# An antibody Fv against a Chloroflexota DUF35 domain-containing protein

The site on this DUF35 domain-containing protein from Chloroflexota posed a mixed chemical problem. Its strands offered hydrophobic side chains beside a lysine, while its loops presented histidines and exposed backbone. A binder had to cover the greasy surface without leaving polar groups buried and unpaired.

Target sequence: MIYKVSYVIPDHAHPGAIINQTTMPYVGEKVRLGDLWCEIVETKDLLPPHGDFAYIHVTCRPIPTPETETTSS

Starting Fv: VH: EVQLVESGGGLVQPGGSLRLSCAASGFTFSSYIMNWVRQAPGKGLEWVGFINQKIFNSTTEYSTSVKGRFTISRDNSKNTLYLQMNSLRAEDTAVYYCARNDYTFYFGFWGQGTLVTVSS VL: DIQMTQSPSSLSASVGDRVTITCRASSSVPYLHWYQQKPGKAPKLLIYDASKLQSGVPSRFSGSGSGTDYTLTISSLQPEDFATYYCQQQLVDSYTFGQGTKLEIK

Residues were numbered sequentially along each chain. All structures and effects on binding were computed from predicted interfaces, and none was measured. Each candidate was built on the running best, initially the starting Fv, and compared with it.

## 1. Light-chain L91I

Light-chain L91, in CDR-L3, lay against target L46 and L47. Its substitution by isoleucine was predicted to be binding-neutral, and the starting Fv remained the running best. Isoleucine kept the leucine contacts and also reached target Y55, suggesting that either isomer could cover this hydrophobic patch.

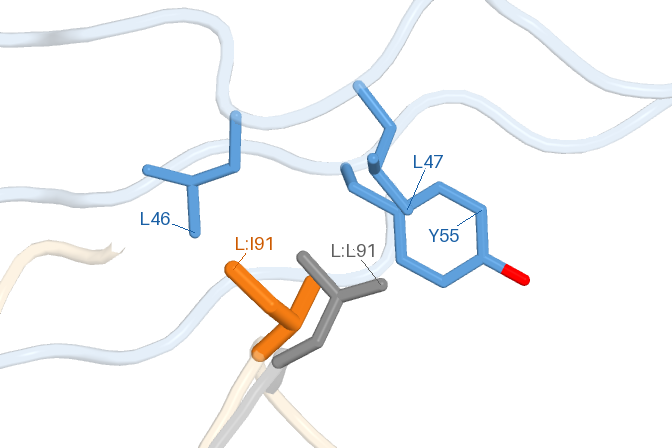
Light-chain L91I beside target L46, L47 and Y55, with the old side chain gray, the new one orange and target residues blue. In every panel, a dashed line is a polar contact in that particular model; the text counts only contacts that most of the models share.

## 2. Heavy-chain I55T and light-chain Y95F

Heavy-chain I55, in CDR-H2, rested on target G34, and light-chain Y95 only grazed target I18. The two substitutions, when placed in the running best, favorably shifted predicted binding, and both were carried forward. Threonine still met G34, while phenylalanine settled against I18. Removing a hydroxyl may have suited the nonpolar isoleucine, and threonine may have suited the polar backbone around a glycine, but neither change was tested alone.

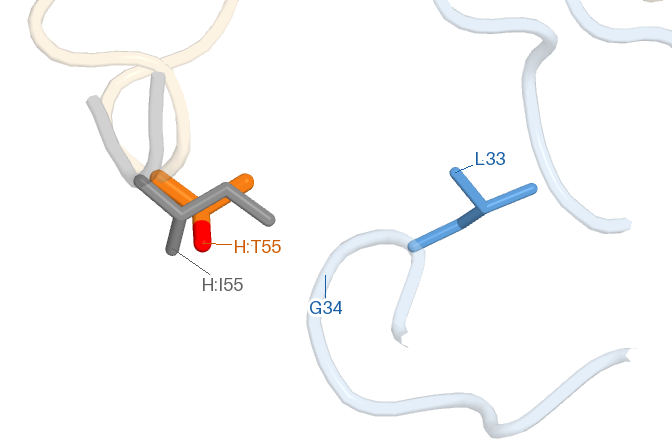
Heavy-chain I55T beside target L33 and G34.

## 3. Light-chain Y31L

Light-chain Y31, in CDR-L1, contacted target V8 and H57. Judged against the running best, Y31L conferred no appreciable change in predicted binding and was not kept. Leucine held H57 but lost V8, while heavy-chain Y103 gained contact with target H12 and heavy-chain F105 with target Y7. An aromatic ring was apparently dispensable here.

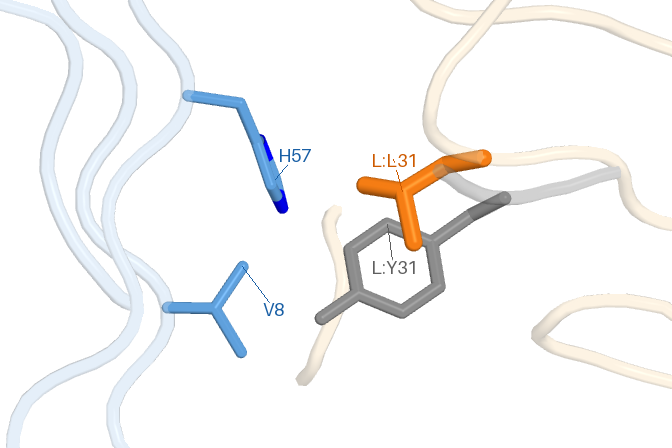
Light-chain Y31L beside target V8 and H57.

## 4. Light-chain L91V and V92F

Light-chain L91 covered target L46, L47 and Y55, and neighboring V92 touched target K4, V5 and Y55. Put simply, the pair of substitutions was expected to make this binder stick less tightly, and it was set aside.

Valine at 91 retained only L47, whereas phenylalanine at 92 added L46, L47 and I56 to its partners. Hydrogen bonds also formed from heavy-chain E61 to target N20 and from light-chain Q90 to target S6. These gains did not explain the result; redistributing bulk along the loop may have strained its fit.

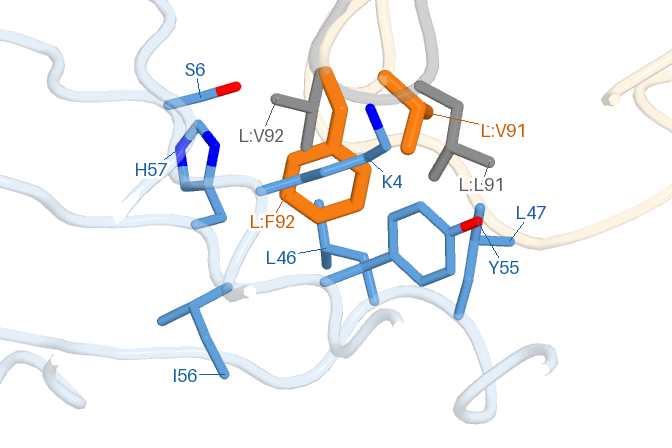
Light-chain L91V and V92F among target K4, S6, L46, L47, Y55, I56 and H57.

## 5. Heavy-chain N52E and light-chain V29I

Heavy-chain N52 hydrogen-bonded to the backbone of target I18, while light-chain V29 had no persistent partner on the target. With both substitutions applied, predicted binding was reduced, and neither was kept. Glutamate preserved the hydrogen bond and isoleucine stayed clear of the target, so the contacts offered no explanation. A charge near hydrophobic I18 could have been costly, but so could extra bulk within CDR-L1.

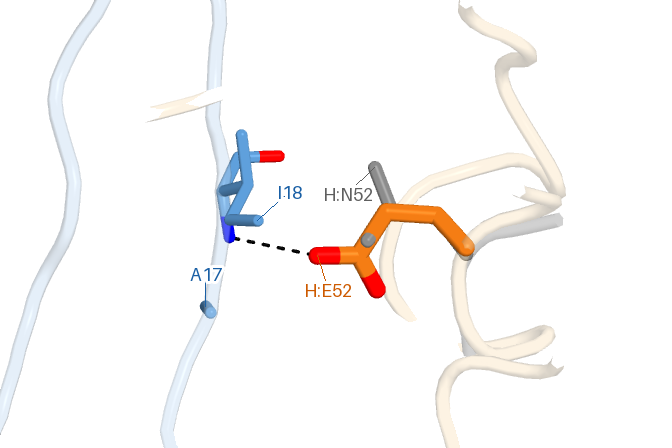
Heavy-chain N52E beside target A17 and I18.

## 6. Light-chain V92L

Light-chain V92 sat against target K4, V5 and Y55. V92L was a large predicted loss for binding and was dropped. Leucine lost V5, and light-chain L91 lost target Y55, although heavy-chain Y103 gained target H12. Together with the earlier phenylalanine candidate, this suggested that compact, β-branched valine fitted against these strands better than larger side chains did.

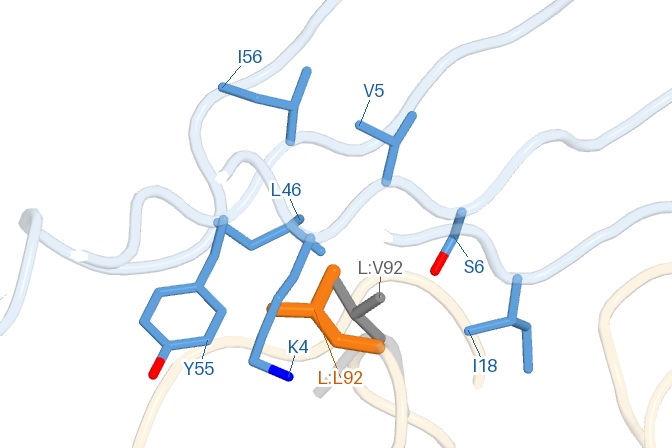
Light-chain V92L near target K4, V5, S6, L46 and Y55.

## 7. Light-chain P30M

Light-chain P30 touched target L46 and H57. P30M, when placed in the running best, unfavorably shifted modelled binding, so proline stayed. Methionine kept the same partners, but light-chain L91 lost target Y55 and light-chain D93 no longer nestled against target K4. Proline's rigidity may have helped position the neighboring CDR-L3 loop.

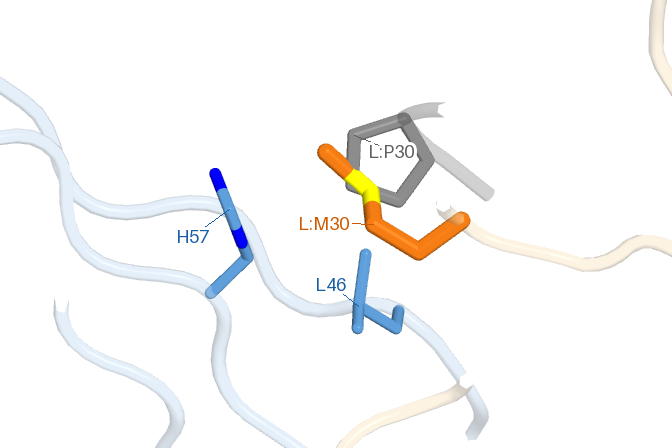
Light-chain P30M beside target L46 and H57.

## 8. Heavy-chain T55I and Y103I

Heavy-chain T55 rested on target G34, while heavy-chain Y103, in CDR-H3, skimmed target V8 and the loop from H12 to G16. Judged against the running best, the pair conferred greatly diminished predicted binding and was discarded. The restored isoleucine at 55 still met G34, and isoleucine at 103 contacted only H12. A broad ring may have suited that loop better, though the reversal at 55 could also have contributed.

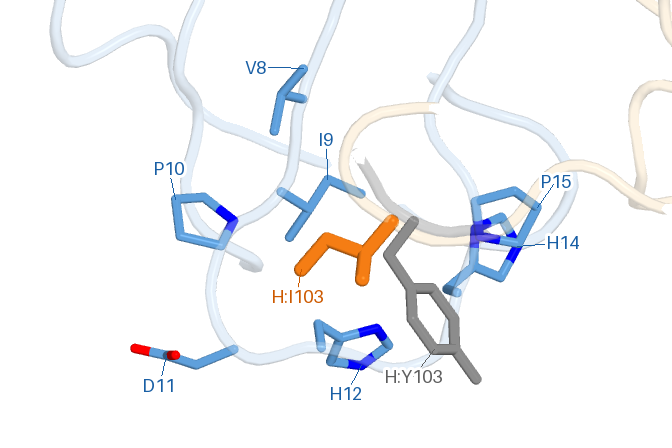
Heavy-chain Y103I near target V8, P10, H12, H14 and P15.

## 9. Heavy-chain Q53F

Heavy-chain Q53 hydrogen-bonded to the backbone of target G16. Put simply, Q53F was predicted to make this binder stick far less tightly, and glutamine was retained. Phenylalanine spread across target H14, G16, A17, L33 and G34 but could not supply the side-chain hydrogen bond. Wider coverage apparently did not repay the loss of a polar partner for the backbone.

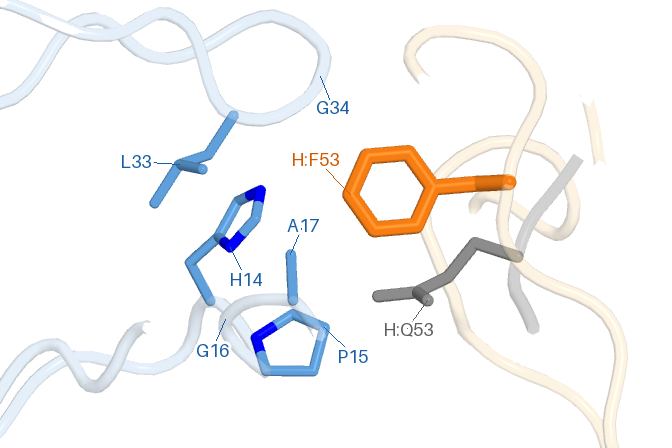
Heavy-chain Q53F among target H14, G16, A17, L33 and G34.

## 10. Heavy-chain Y32V

Heavy-chain Y32, in CDR-H1, leaned on target P15. With Y32V applied, predicted binding was enhanced, and this candidate became the running best.

Valine itself made no lasting contact with the target. However, heavy-chain Y103 now lay against target H12 and formed a backbone-to-backbone hydrogen bond with target G16, while light-chain Y48 also reached H12. The benefit was probably indirect, with the smaller side chain allowing the target loop to seat against CDR-H3.

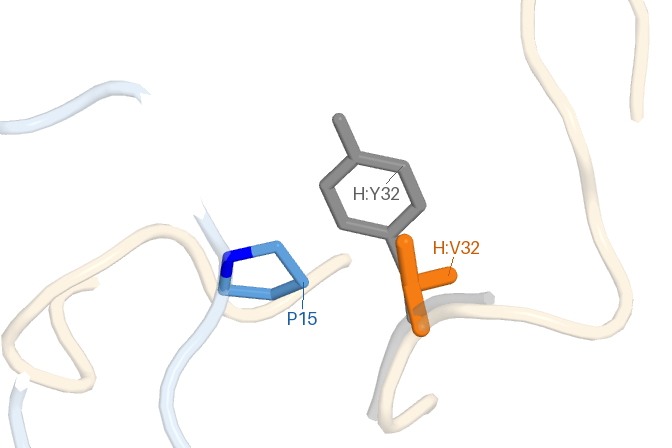
Heavy-chain Y32V beside target P15.

## 11. Heavy-chain Y103W

Heavy-chain Y103 now lined target H12, A13 and H14, with its backbone bonded to target G16. Y103W was a predicted loss for binding and was not adopted. Tryptophan kept H12 and A13 but lost H14 and the backbone bond, and a hydrogen bond from light-chain D49 to H12 also disappeared. The larger ring seemed to match the loop's shape less well.

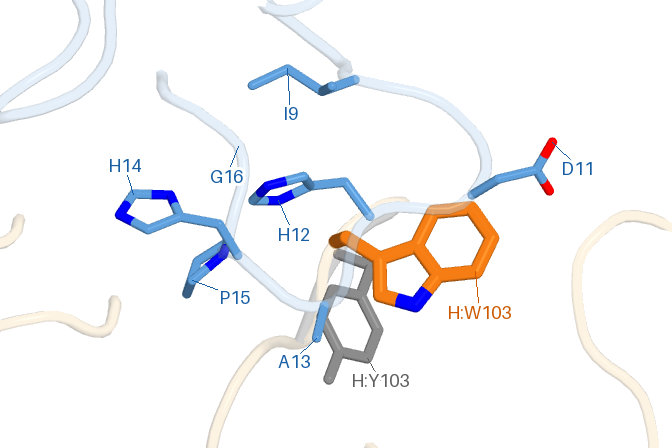
Heavy-chain Y103W beside target H12, A13, H14, P15 and G16.

## 12. Heavy-chain F50L

Heavy-chain F50 pressed against target I18. F50L, when placed in the running best, shifted predicted binding sharply for the worse and was rejected. Leucine only brushed I18. The bonds from heavy-chain Y103 to target G16 and from light-chain D49 to target H12 were lost, as was the contact of light-chain L91 with target Y55. The phenyl ring probably provided a platform that steadied the wider interface.

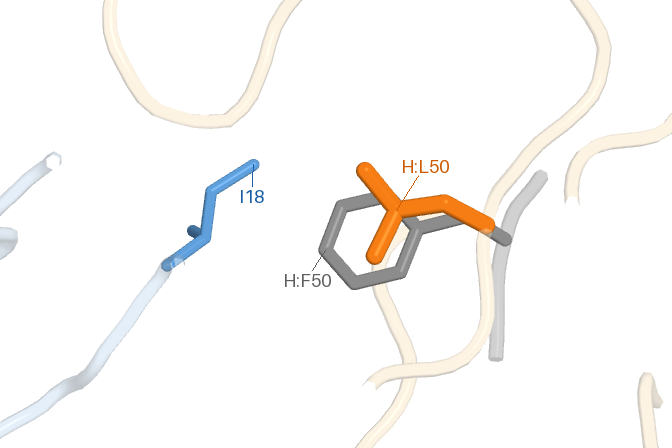
Heavy-chain F50L beside target I18.

## 13. Heavy-chain Y106D

Heavy-chain Y106, in CDR-H3, contacted target H12. Judged against the running best, Y106D conferred diminished predicted binding, so tyrosine stayed. Aspartate did not engage the target. Heavy-chain Y103 exchanged target A13 and H14 for P10, and heavy-chain E61 lost its salt bridge to target K4. A short carboxylate apparently could not replace the ring's support for the histidine.

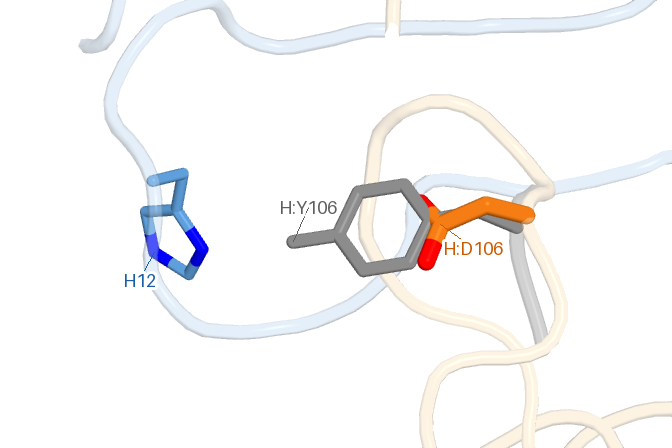
Heavy-chain Y106D beside target H12.

## 14. Heavy-chain Y103F and light-chain P30Y

Heavy-chain Y103 engaged target H12, A13, H14 and the G16 backbone, while light-chain P30 touched target L46 and H57. Put simply, the two substitutions were expected to make this binder stick much less tightly, and both were left behind.

Phenylalanine moved to target V8, I9, P10 and H12, giving up the G16 bond. The new tyrosine at 30 added target K44 and a hydrogen bond to H57. Elsewhere, heavy-chain E61 lost its salt bridge to target K4, light-chain D49 its bond to H12, and light-chain L91 its contact with target Y55. Either substitution might have unsettled the fit, so the missing hydroxyl at 103 could not be singled out.

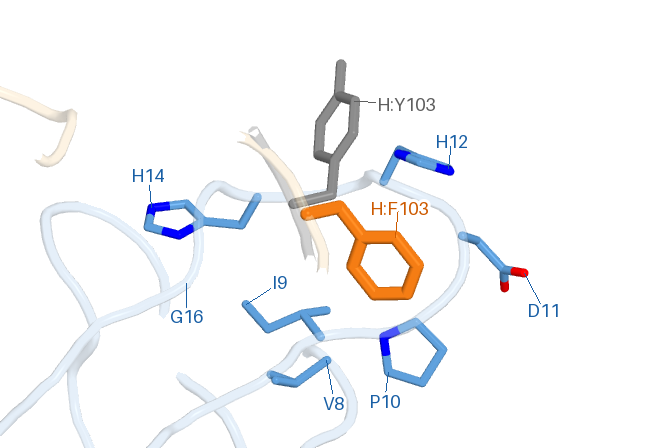
Heavy-chain Y103F near target V8, I9, P10, H12, H14 and G16.

## 15. Light-chain Y31P

Light-chain Y31 lay against target V8 and H57. With Y31P applied, modelled binding was greatly reduced, and the running best stood. Proline engaged neither residue, and heavy-chain Y103 lost target A13, H14 and the G16 bond, although light-chain D93 gained contact and a hydrogen bond with target Y55. Since leucine had been tolerated, proline probably either lacked the reach for H57 or distorted CDR-L1.

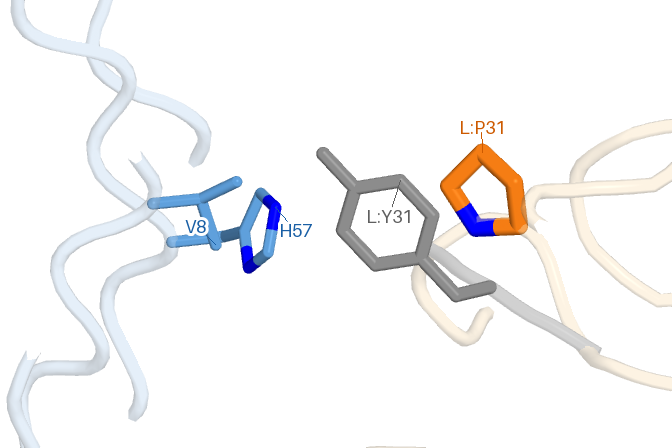
Light-chain Y31P beside target V8 and H57.

## 16. Heavy-chain T55Y

Heavy-chain T55 rested on target G34. T55Y was predicted to be roughly binding-neutral, and threonine was kept. Tyrosine maintained the G34 contact and extended to target R32. The position appeared to have room for a ring but to gain little from one.

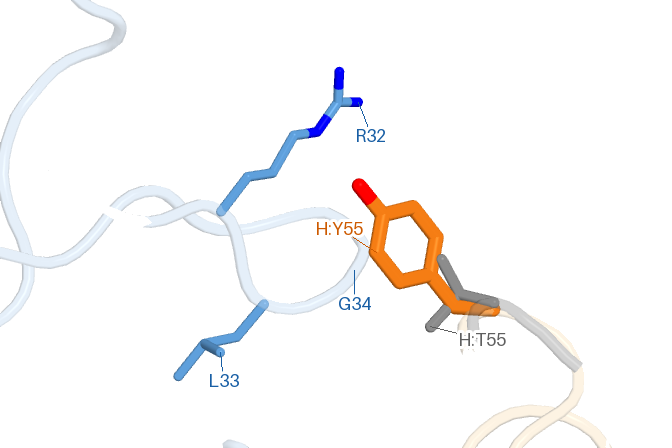
Heavy-chain T55Y beside target R32, L33 and G34.

## 17. Heavy-chain F50M and Y106P

Heavy-chain F50 covered target I18, and heavy-chain Y106 met target H12. These substitutions, when placed in the running best, shifted predicted binding very unfavorably and were not retained. Methionine scarcely reached I18, and proline lost H12. Heavy-chain Y103 released target A13, H14 and G16, while heavy-chain E61 gained a hydrogen bond to target N20. The loss of both rings was the likely cause, consistent with the earlier single substitutions, but their shares could not be separated.

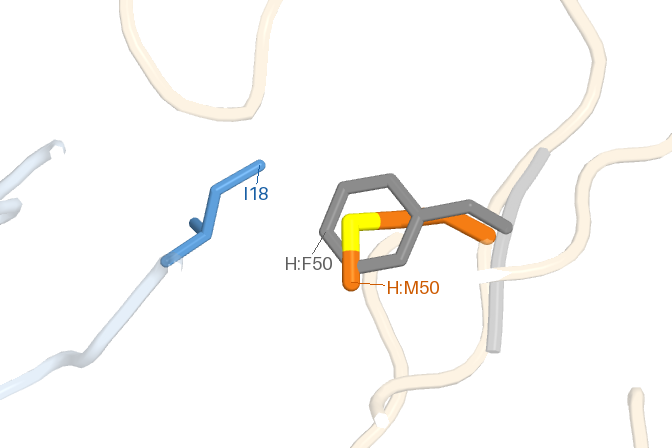
Heavy-chain F50M beside target I18.

## The final design and what the site favored

The best design overall was candidate 10, carrying heavy-chain Y32V and I55T and light-chain Y95F. Its predicted binding was far better than that of the starting Fv, although the modelled interface was only moderately confident.

Final Fv: VH: EVQLVESGGGLVQPGGSLRLSCAASGFTFSSVIMNWVRQAPGKGLEWVGFINQKTFNSTTEYSTSVKGRFTISRDNSKNTLYLQMNSLRAEDTAVYYCARNDYTFYFGFWGQGTLVTVSS VL: DIQMTQSPSSLSASVGDRVTITCRASSSVPYLHWYQQKPGKAPKLLIYDASKLQSGVPSRFSGSGSGTDYTLTISSLQPEDFATYYCQQQLVDSFTFGQGTKLEIK

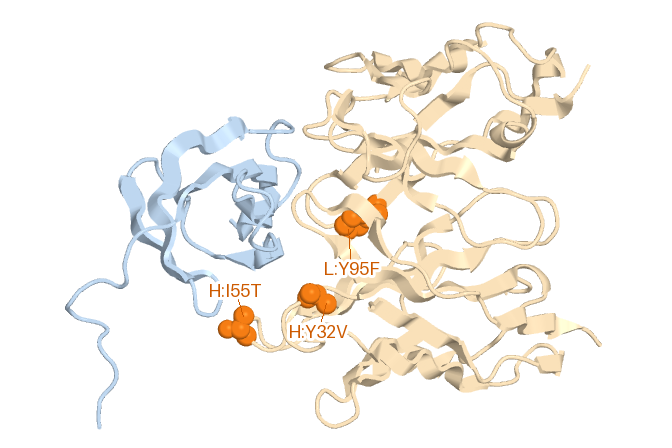
The final complex, with the target pale blue, the binder pale orange and side chains that differ from the start as orange spheres.

The predictions favored an aromatic platform for target I18 at heavy-chain F50, accompanied by light-chain F95 and the untested heavy-chain I33 and F105. They favored a polar side chain at heavy-chain 53 for the target G16 backbone, while heavy-chain N52 paired with that of I18. The target loop from H12 to G16 was best served by tyrosines at heavy-chain 103 and 106, with small valine rather than tyrosine at heavy-chain 32.

On the light chain, the models preferred compact valine at 92, proline at 30, leucine or isoleucine at 91, and tyrosine or leucine at 31. The acidic heavy-chain E61 and light-chain D93, neither of them varied, paired with target K4.

The changes to avoid, by these predictions, were removing the rings at heavy-chain 50 or 106, enlarging light-chain 92 or heavy-chain 103, placing proline at light-chain 31, and trading the hydrogen bond at heavy-chain 53 for hydrophobic bulk.